Designing a minibinder for a phosphohistidine phosphatase

How does a small protein grip a surface crowded with arginine, lysine and histidine? Such side chains are comfortable in water, so a binder that covers them has to replace the interactions it takes away. That is the problem posed by our target, a phosphohistidine phosphatase from Alphaproteobacteria.

The target sequence is: MKYLYIIRHAKAEKYVNGQEDHDRNLISAGVERANKLSMWLKNVEPNLEKIFVSSSKRTVQTSEVIQKYMNDISIEIKHELYSATKEDLINFLLFIEEDADSIGLVGHEPSLKQLAIYLTGAYSKGLENVLNKHFSTSSVIVLVLNIKRWDQISERIGVVSHYYDSLSL

The starting design, a helical minibinder of 64 residues, is: MKEKVEKYLEKYNYSEKDKKEIRELVEKLLKEGLDAISETGRSLGWYEVFEELGVIDIIYASKK

Predicted complex (target, then binder):
């Protein structure tokens, strides 16, 4: 069994004239929501072991908050995850040299949702509509993959087992 | 939506090129859905602008 945590970065500064998108920082409200996301992640079994993180400031800062709550988590920053398409994400997973059973991707929309849709063939009870909803900042989709190696991922191989929506009441 | 977009563009100091692009993409998104940005998915800042304008929520609300 492999477990994939699809994680969208926390709320960042607005994208405005002259600013480099890569360099936008989390805002204080984003950090607060990332703290809540991290507390939720601690309670998910199996626990997240390693995250691959887009190189942007907002994704790195989100992963740093997660690491405060999960001290033993491994973080690997990958520039190729910045502006990755769905196809880039699929190829990233197919060719990772990682033995960990429980990994996360901290990245960006819309490709994260597109990846989740590609990989999902079934849903745990009550989660049937998760992929039809807006995937907000500081939110997580957890997929259970009935595979032994990451190079065995394929369309519809996974089950949505958990969902965290930071904006849900 | 047009009025909300213009108010947003006036509030934030976008270039005229960016304003034109934002206007065009909002119109495409409302007509075509998220497929309109599949080849521009690398424009991560634009996605968050469309979220702030409420365009993404409108698209999801219209799905069945």
């Amino acid at each position: 069994m492999k477990y994939l945590y699809i994680i969208r970065h926390a709320k960042a500064e607005k994208y405005v004239n002259g600013q480099e998108d890569h360099d936008r920082n989390l805002i204080s409200a984003g950090v607060e929501r990332a703290n809540k996301l991290s507390m939720w992640l601690k309670n998910v079994e199996p626990n997240l072991e390693k995250i691959f993180v887009s190189s942007s400031k907002r994704t790195v800062q989100t992963s740093e908050v997660i690491q405060k709550y999960m001290n033993d988590i491994s973080i690997e920053i990958k520039h190729e995850l910045y502006s990755a398409t769905k196809e880039d994400l699929i190829n990233f997973l197919l060719f990772i040299e990682e033995d960990a059973d429980s990994i996360g991707l901290v990245g960006h929309e819309p490709s994260l949702k597109q990846l989740a849709i590609y990989l999902t063939g079934a849903y745990s009870k009550g989660l049937e509509n998760v992929l039809n909803k807006h995937f907000s900042t500081s939110s997580v989709i957890v997929l259970v993959l009935n595979i032994k190696r990451w190079d065995q991922i394929s369309e519809r191989i996974g089950v949505v087992s958990h969902y965290y929506d930071s904006l849900s009441l | 939506m047009k009025e909300k977009v213009e108010k947003y563009l006036e509030k934030y100091n976008y270039s005229e090129k960016d304003k034109k692009e934002i206007r065009e993409l909002v119109e495409k998104l409302l007509k075509e859905g998220l497929d309109a940005i599949s080849e521009t998915g690398r424009s991560l800042g634009w996605y968050e602008v469309f979220e702030e304008l409420g365009v993404i929520d409108i698209i999801y609300a219209s799905k069945k």

Nobody has measured binding here; every structure and outcome is a computed prediction.

At the start, the binder's fourth helix lies against the target's basic patch, with an early loop and the fifth helix also in contact. Each trial makes one or two substitutions in the running best and is compared with it.

Trial 1 makes L44P, at the beginning of the fourth helix, and comes out ahead in the prediction. Leucine touches the target's Y82, S83 and H108. Proline gives up S83, while the binder's S43, Y47 and V49 gain contacts with the target's D21, R8 and Y15, respectively. Proline often suits a helix's first turn, so it may help seat this one. L44P is carried forward.

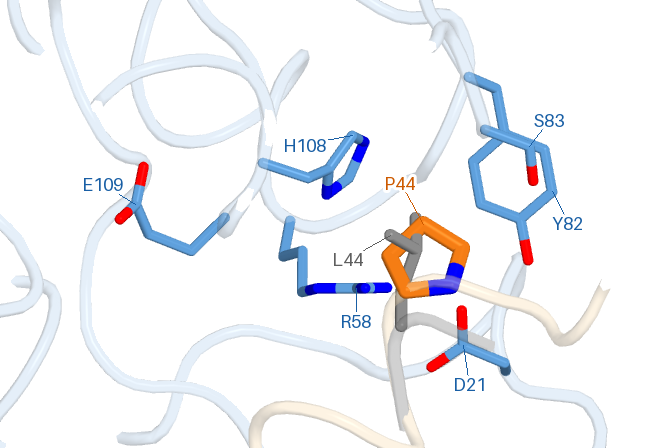
L44P near the target's Y82, S83 and H108, with the old side chain gray, the new one orange and target residues blue. Only one of the repeated predictions is pictured each time, with dashes for its possible hydrogen bonds; the description keeps to bonds found in a majority of the models.

Trial 2 combines V49N and E51M in the same helix and falls far behind. Asparagine adds a hydrogen bond to the backbone of the target's Y15, but methionine loses glutamate's salt bridge to the target's R8 and its hydrogen bond to H134. The binder also shifts. The lost charge pair is a plausible cause, though neither substitution is tested alone.

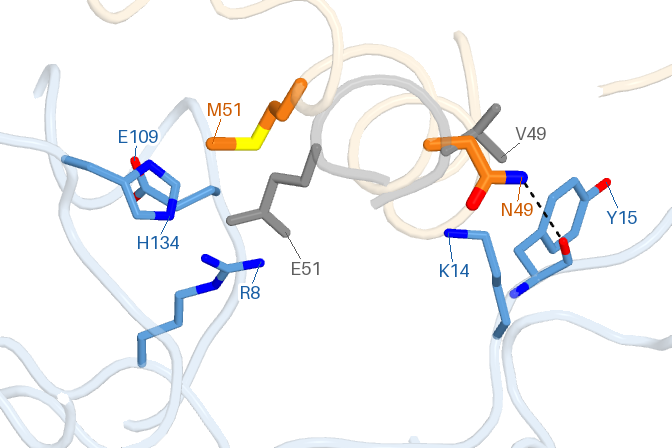
V49N and E51M with the target's R8, Y15 and H134.

Trial 3, S38N in the third helix, comes out level. Serine has no steady partner here, whereas asparagine hydrogen bonds to the target's Q114. That bond may be worth little more than the bonds to water it replaces. The running best is unchanged.

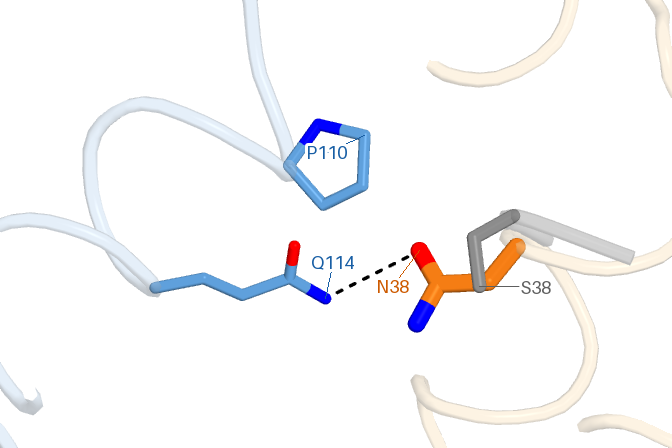
S38N beside the target's P110 and Q114.

Trial 4 pairs E48Q in the fourth helix with Y60F in the fifth, and the prediction puts it far behind. The binder's E48 forms salt bridges with the target's R24 and R58; glutamine manages only a hydrogen bond to R24. Phenylalanine preserves tyrosine's packing but loses its hydrogen bond to the target's K113. Together, these losses apparently outweigh any relief from removing a negative charge near the target's D21.

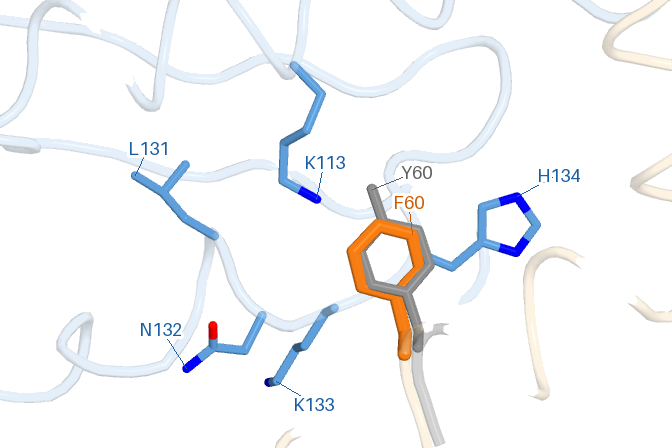
Y60F among the target's K113, N132, K133 and H134.

With S43T and E52P, trial 5 lands far behind. Beforehand, the binder's loop residue S43 rests against the target's D21, and its E52 pairs with the target's K14. The variant cannot be placed reliably, so we have no new contacts to read. A proline this far into the fourth helix probably disrupts its backbone hydrogen bonds, besides removing a charge.

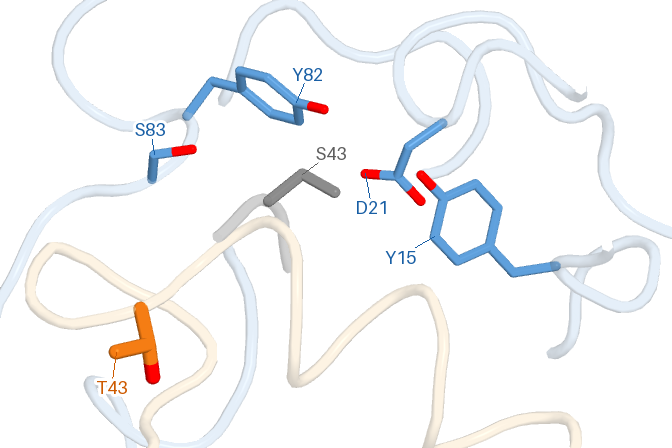
S43T near the target's D21 and Y82, with the variant laid onto the earlier design's pose.

Trial 6, L34Q with Y60W, roughly ties the running best. Binder position 34, in the third helix, makes no lasting contact either way. Tryptophan lies against the target's K113 and H134, giving up tyrosine's hydrogen bond and its contacts with N132 and K133. Perhaps the larger ring compensates. Neither substitution is kept.

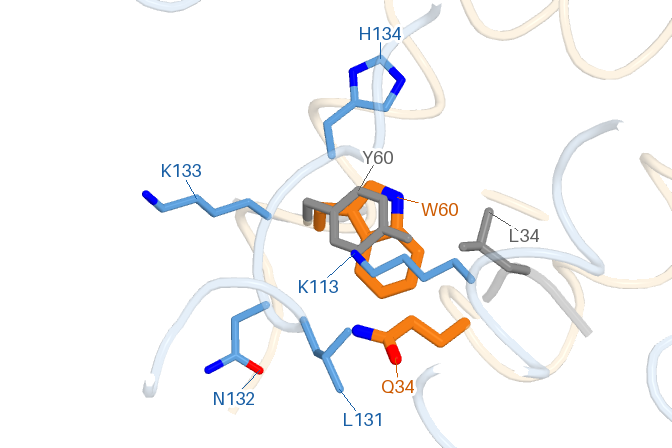
Y60W and L34Q, with the target's K113 and H134.

In trial 7, P44N comes out behind. Asparagine still touches the target's H108 but trades packing against Y82 for a hydrogen bond to its backbone, and the binder's S43 leaves the target's D21. This supports the idea that proline's rigid shape is what helps here.

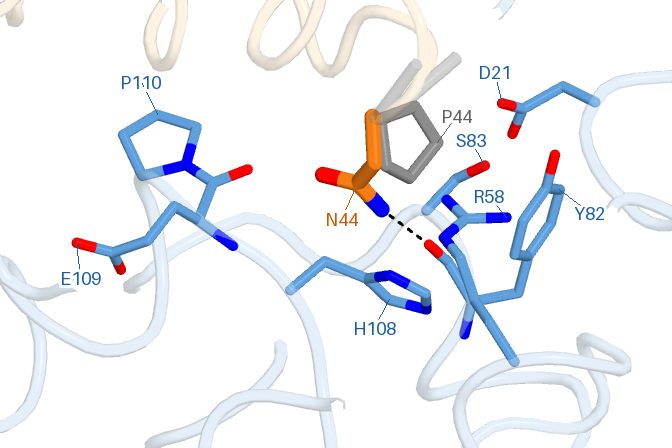
P44N with the target's D21, Y82 and H108.

Trial 8 makes Y14F in the early loop and K63L in the fifth helix, and moves ahead in the prediction. Tyrosine hydrogen bonds to the backbone of the target's Y15 and touches V16 and N17; phenylalanine instead settles against Y15 itself. Leucine reaches the target's N132, where lysine has no steady contact. Either new nonpolar side chain could be responsible, and both join the running best.

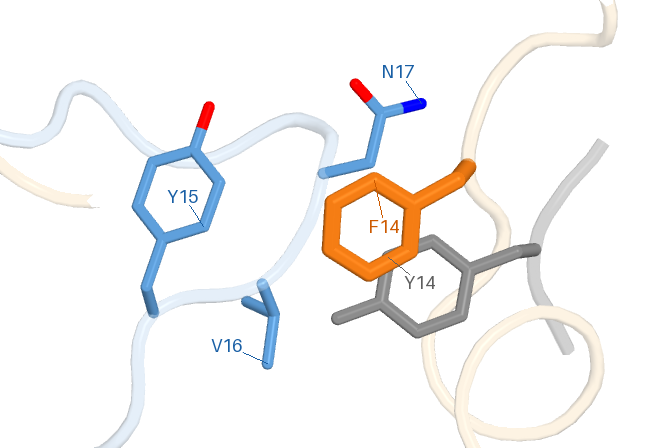
Y14F beside the target's Y15, V16 and N17.

Trial 9 puts W46P and E52D into the fourth helix and drops behind. Proline sits against the target's Y15, which tryptophan only grazes in the running best. The shorter aspartate holds the salt bridge to the target's K14 but loses the one to K11. This pair alone cannot tell us which change costs more.

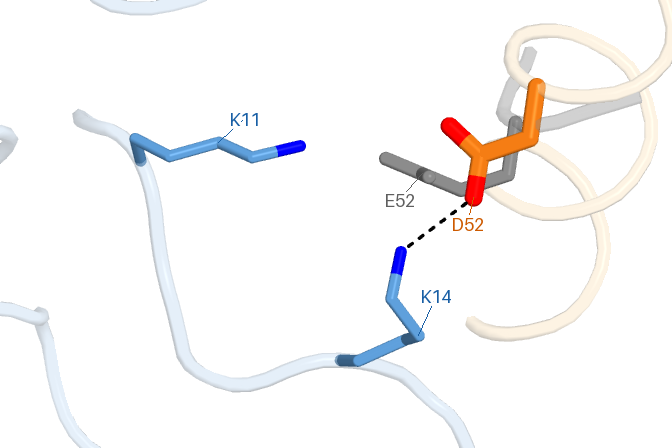
E52D facing the target's K11 and K14.

Trial 10, F14Y with S38Y, also comes out behind. Binder position 14 recovers its earlier contacts. The binder's S38 by now hydrogen bonds to the target's Q114; tyrosine keeps that bond, adds another to the backbone of the target's S111, and presses against T85, P110 and Q114. These richer contacts do not explain the setback, although undoing Y14F may contribute.

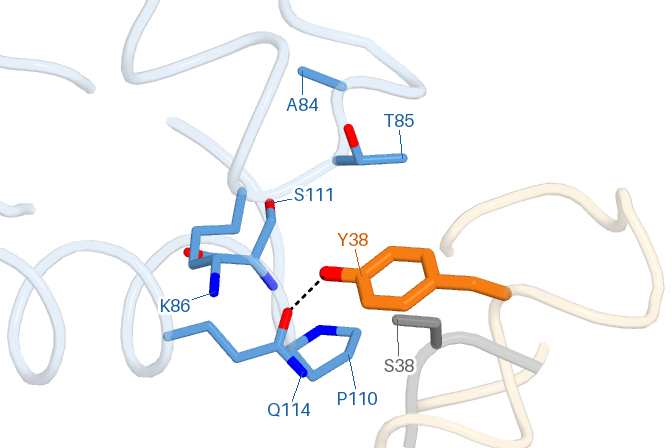
S38Y with the target's T85, P110, S111 and Q114, with the old binder laid onto the new pose.

In trial 11, N13H and P44I leave the design behind the running best. The binder's loop position 13 bonds to the target's N17 through the backbone, and histidine preserves that. Isoleucine touches the target's Y82, as proline does, and adds D21. Losing proline's constraint would again fit, but the histidine may share the blame.

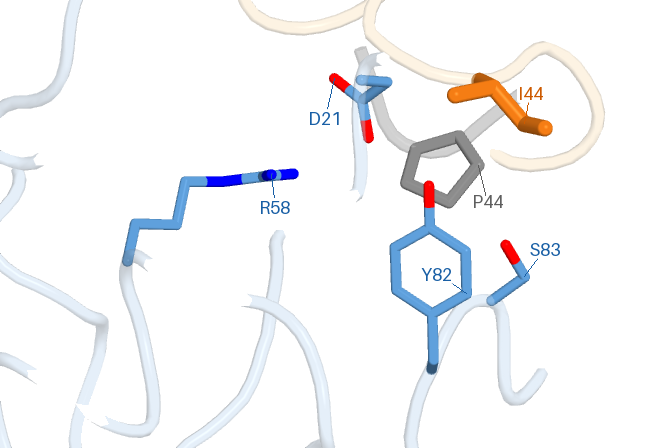
P44I near the target's D21 and Y82.

Trial 12 joins T40V, in the third helix, to Y60Q and trails in the prediction. Threonine and valine both merely brush the target's P110. Glutamine retains the hydrogen bond to the target's K113 and contact with H134, but loses N132 and K133, while the binder's F14 leaves the target's Y15. The hydrogen bond seems an incomplete replacement for tyrosine.

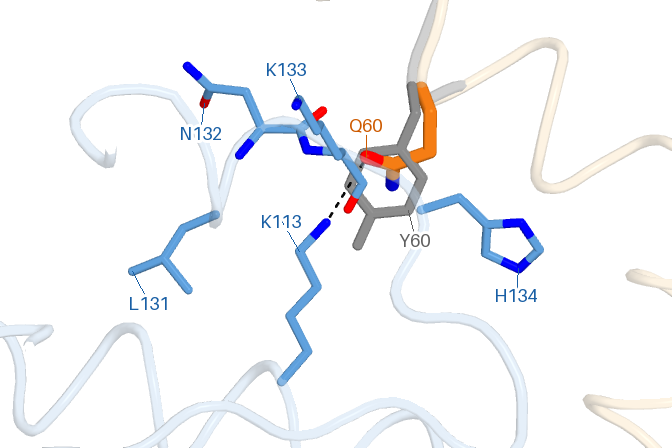
Y60Q among the target's K113, N132, K133 and H134.

Trial 13 tries P44L and Y60H, and ends up far behind. Leucine adds the target's H108 to the contact with Y82. Histidine bonds to the target's K113 and the backbone of K133, but no longer reaches N132. We already know the prediction prefers proline to leucine at binder position 44, and the smaller ring at 60 may add to the cost.

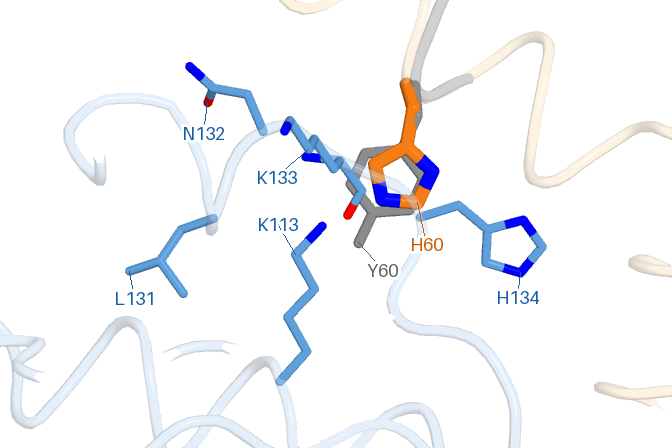
Y60H with the target's K113, K133 and H134.

Trial 14 takes W46P alone, and it comes out behind. Proline again makes closer contact with the target's Y15 than tryptophan does, so the contacts offer no explanation. Perhaps a second proline so near the binder's P44 strains the start of the helix.

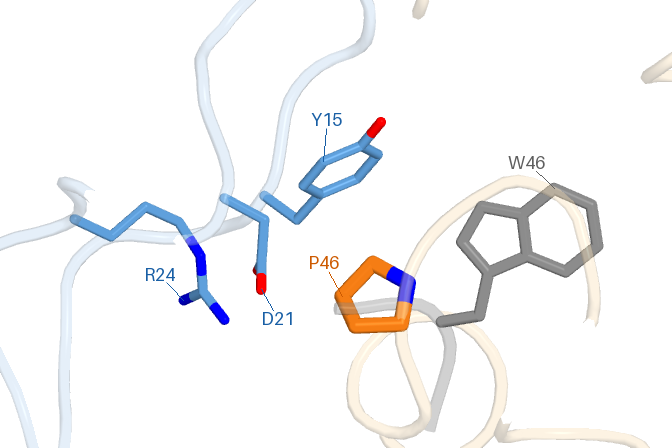
W46P near the target's Y15, D21 and R24.

Trial 15 takes E52D alone, and the prediction is essentially unchanged. This time aspartate keeps glutamate's salt bridges to the target's K11 and K14, perhaps because flexible lysines can accommodate a shorter acid. That points to W46P as the main liability in trial 9. The running best keeps glutamate.

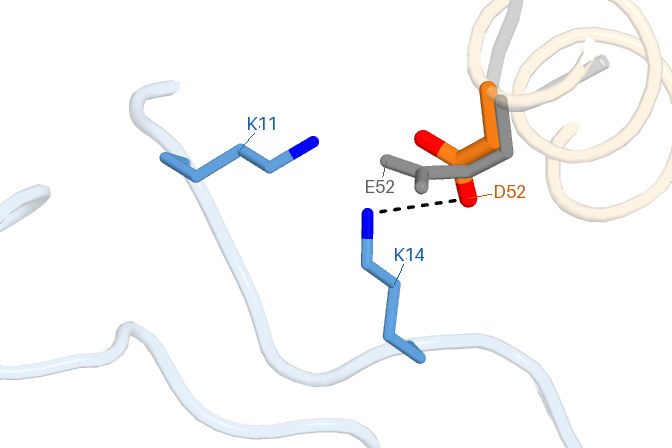
E52D beside the target's K11 and K14.

Trial 16, Y47K with Y60S, falls far behind. In the running best, Y47 on the fourth helix covers the target's E109 and P110, and the binder's Y60 covers the target's N132 through H134. No dependable placement emerges for the variant. Removing both rings probably costs too much packing, and lysine may be unwelcome near the target's R8.

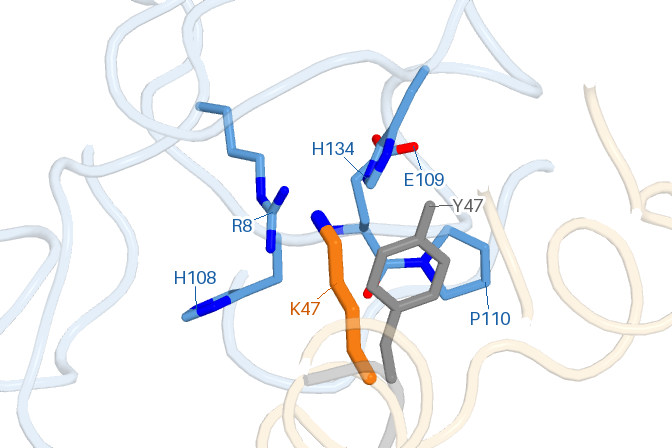
Y47K near the target's R8, E109 and P110, with the variant laid onto the earlier design's pose.

Trial 17 combines S38N with G41Q, in the loop after the third helix, and comes out ahead. Asparagine maintains serine's hydrogen bond to the target's Q114. Glutamine rests against the target's P110, which glycine hardly reaches, and the binder's Y12 regains the target's K14. Since S38N was neutral earlier, G41Q is the likelier contributor, but it is never tested alone. Both are kept.

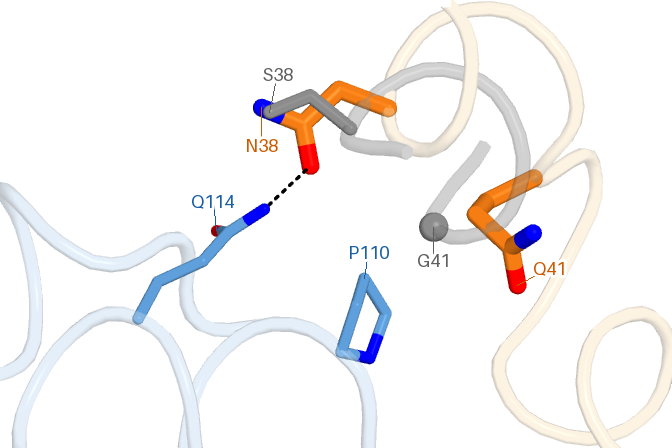
S38N and G41Q with the target's P110 and Q114.

That design is the overall best. It carries Y14F, S38N, G41Q, L44P and K63L, has a confidently modelled interface, and comes out far ahead of the start in the prediction.

Its sequence is: MKEKVEKYLEKYNFSEKDKKEIRELVEKLLKEGLDAINETQRSPGWYEVFEELGVIDIIYASLK

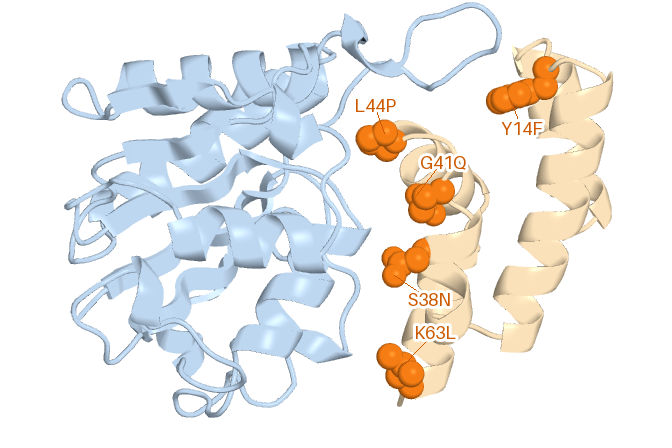
The whole final complex, with the target pale blue, the binder pale orange and side chains that differ from the start as orange spheres.

So what does this target want? The predictions favor an acidic fourth helix: the binder's E48 facing the target's R24 and R58, its E51 facing the target's R8 and H134, and either acid at 52 facing the target's K11 and K14. Around those charges they favor aromatic rings, with the binder's Y47 over the target's E109 and P110, and tyrosine or perhaps tryptophan at 60 against the target's H134. Much of that evidence comes from paired substitutions, as does the support for the binder's F14, Q41 and L63 at the edges. The clearest single gain is proline at binder position 44.

The predictions argue against neutralizing the acids, shrinking the rings, or placing proline at binder position 46 and probably 52. They also give little reason to chase extra hydrogen bonds, which repeatedly appear here without moving the design ahead.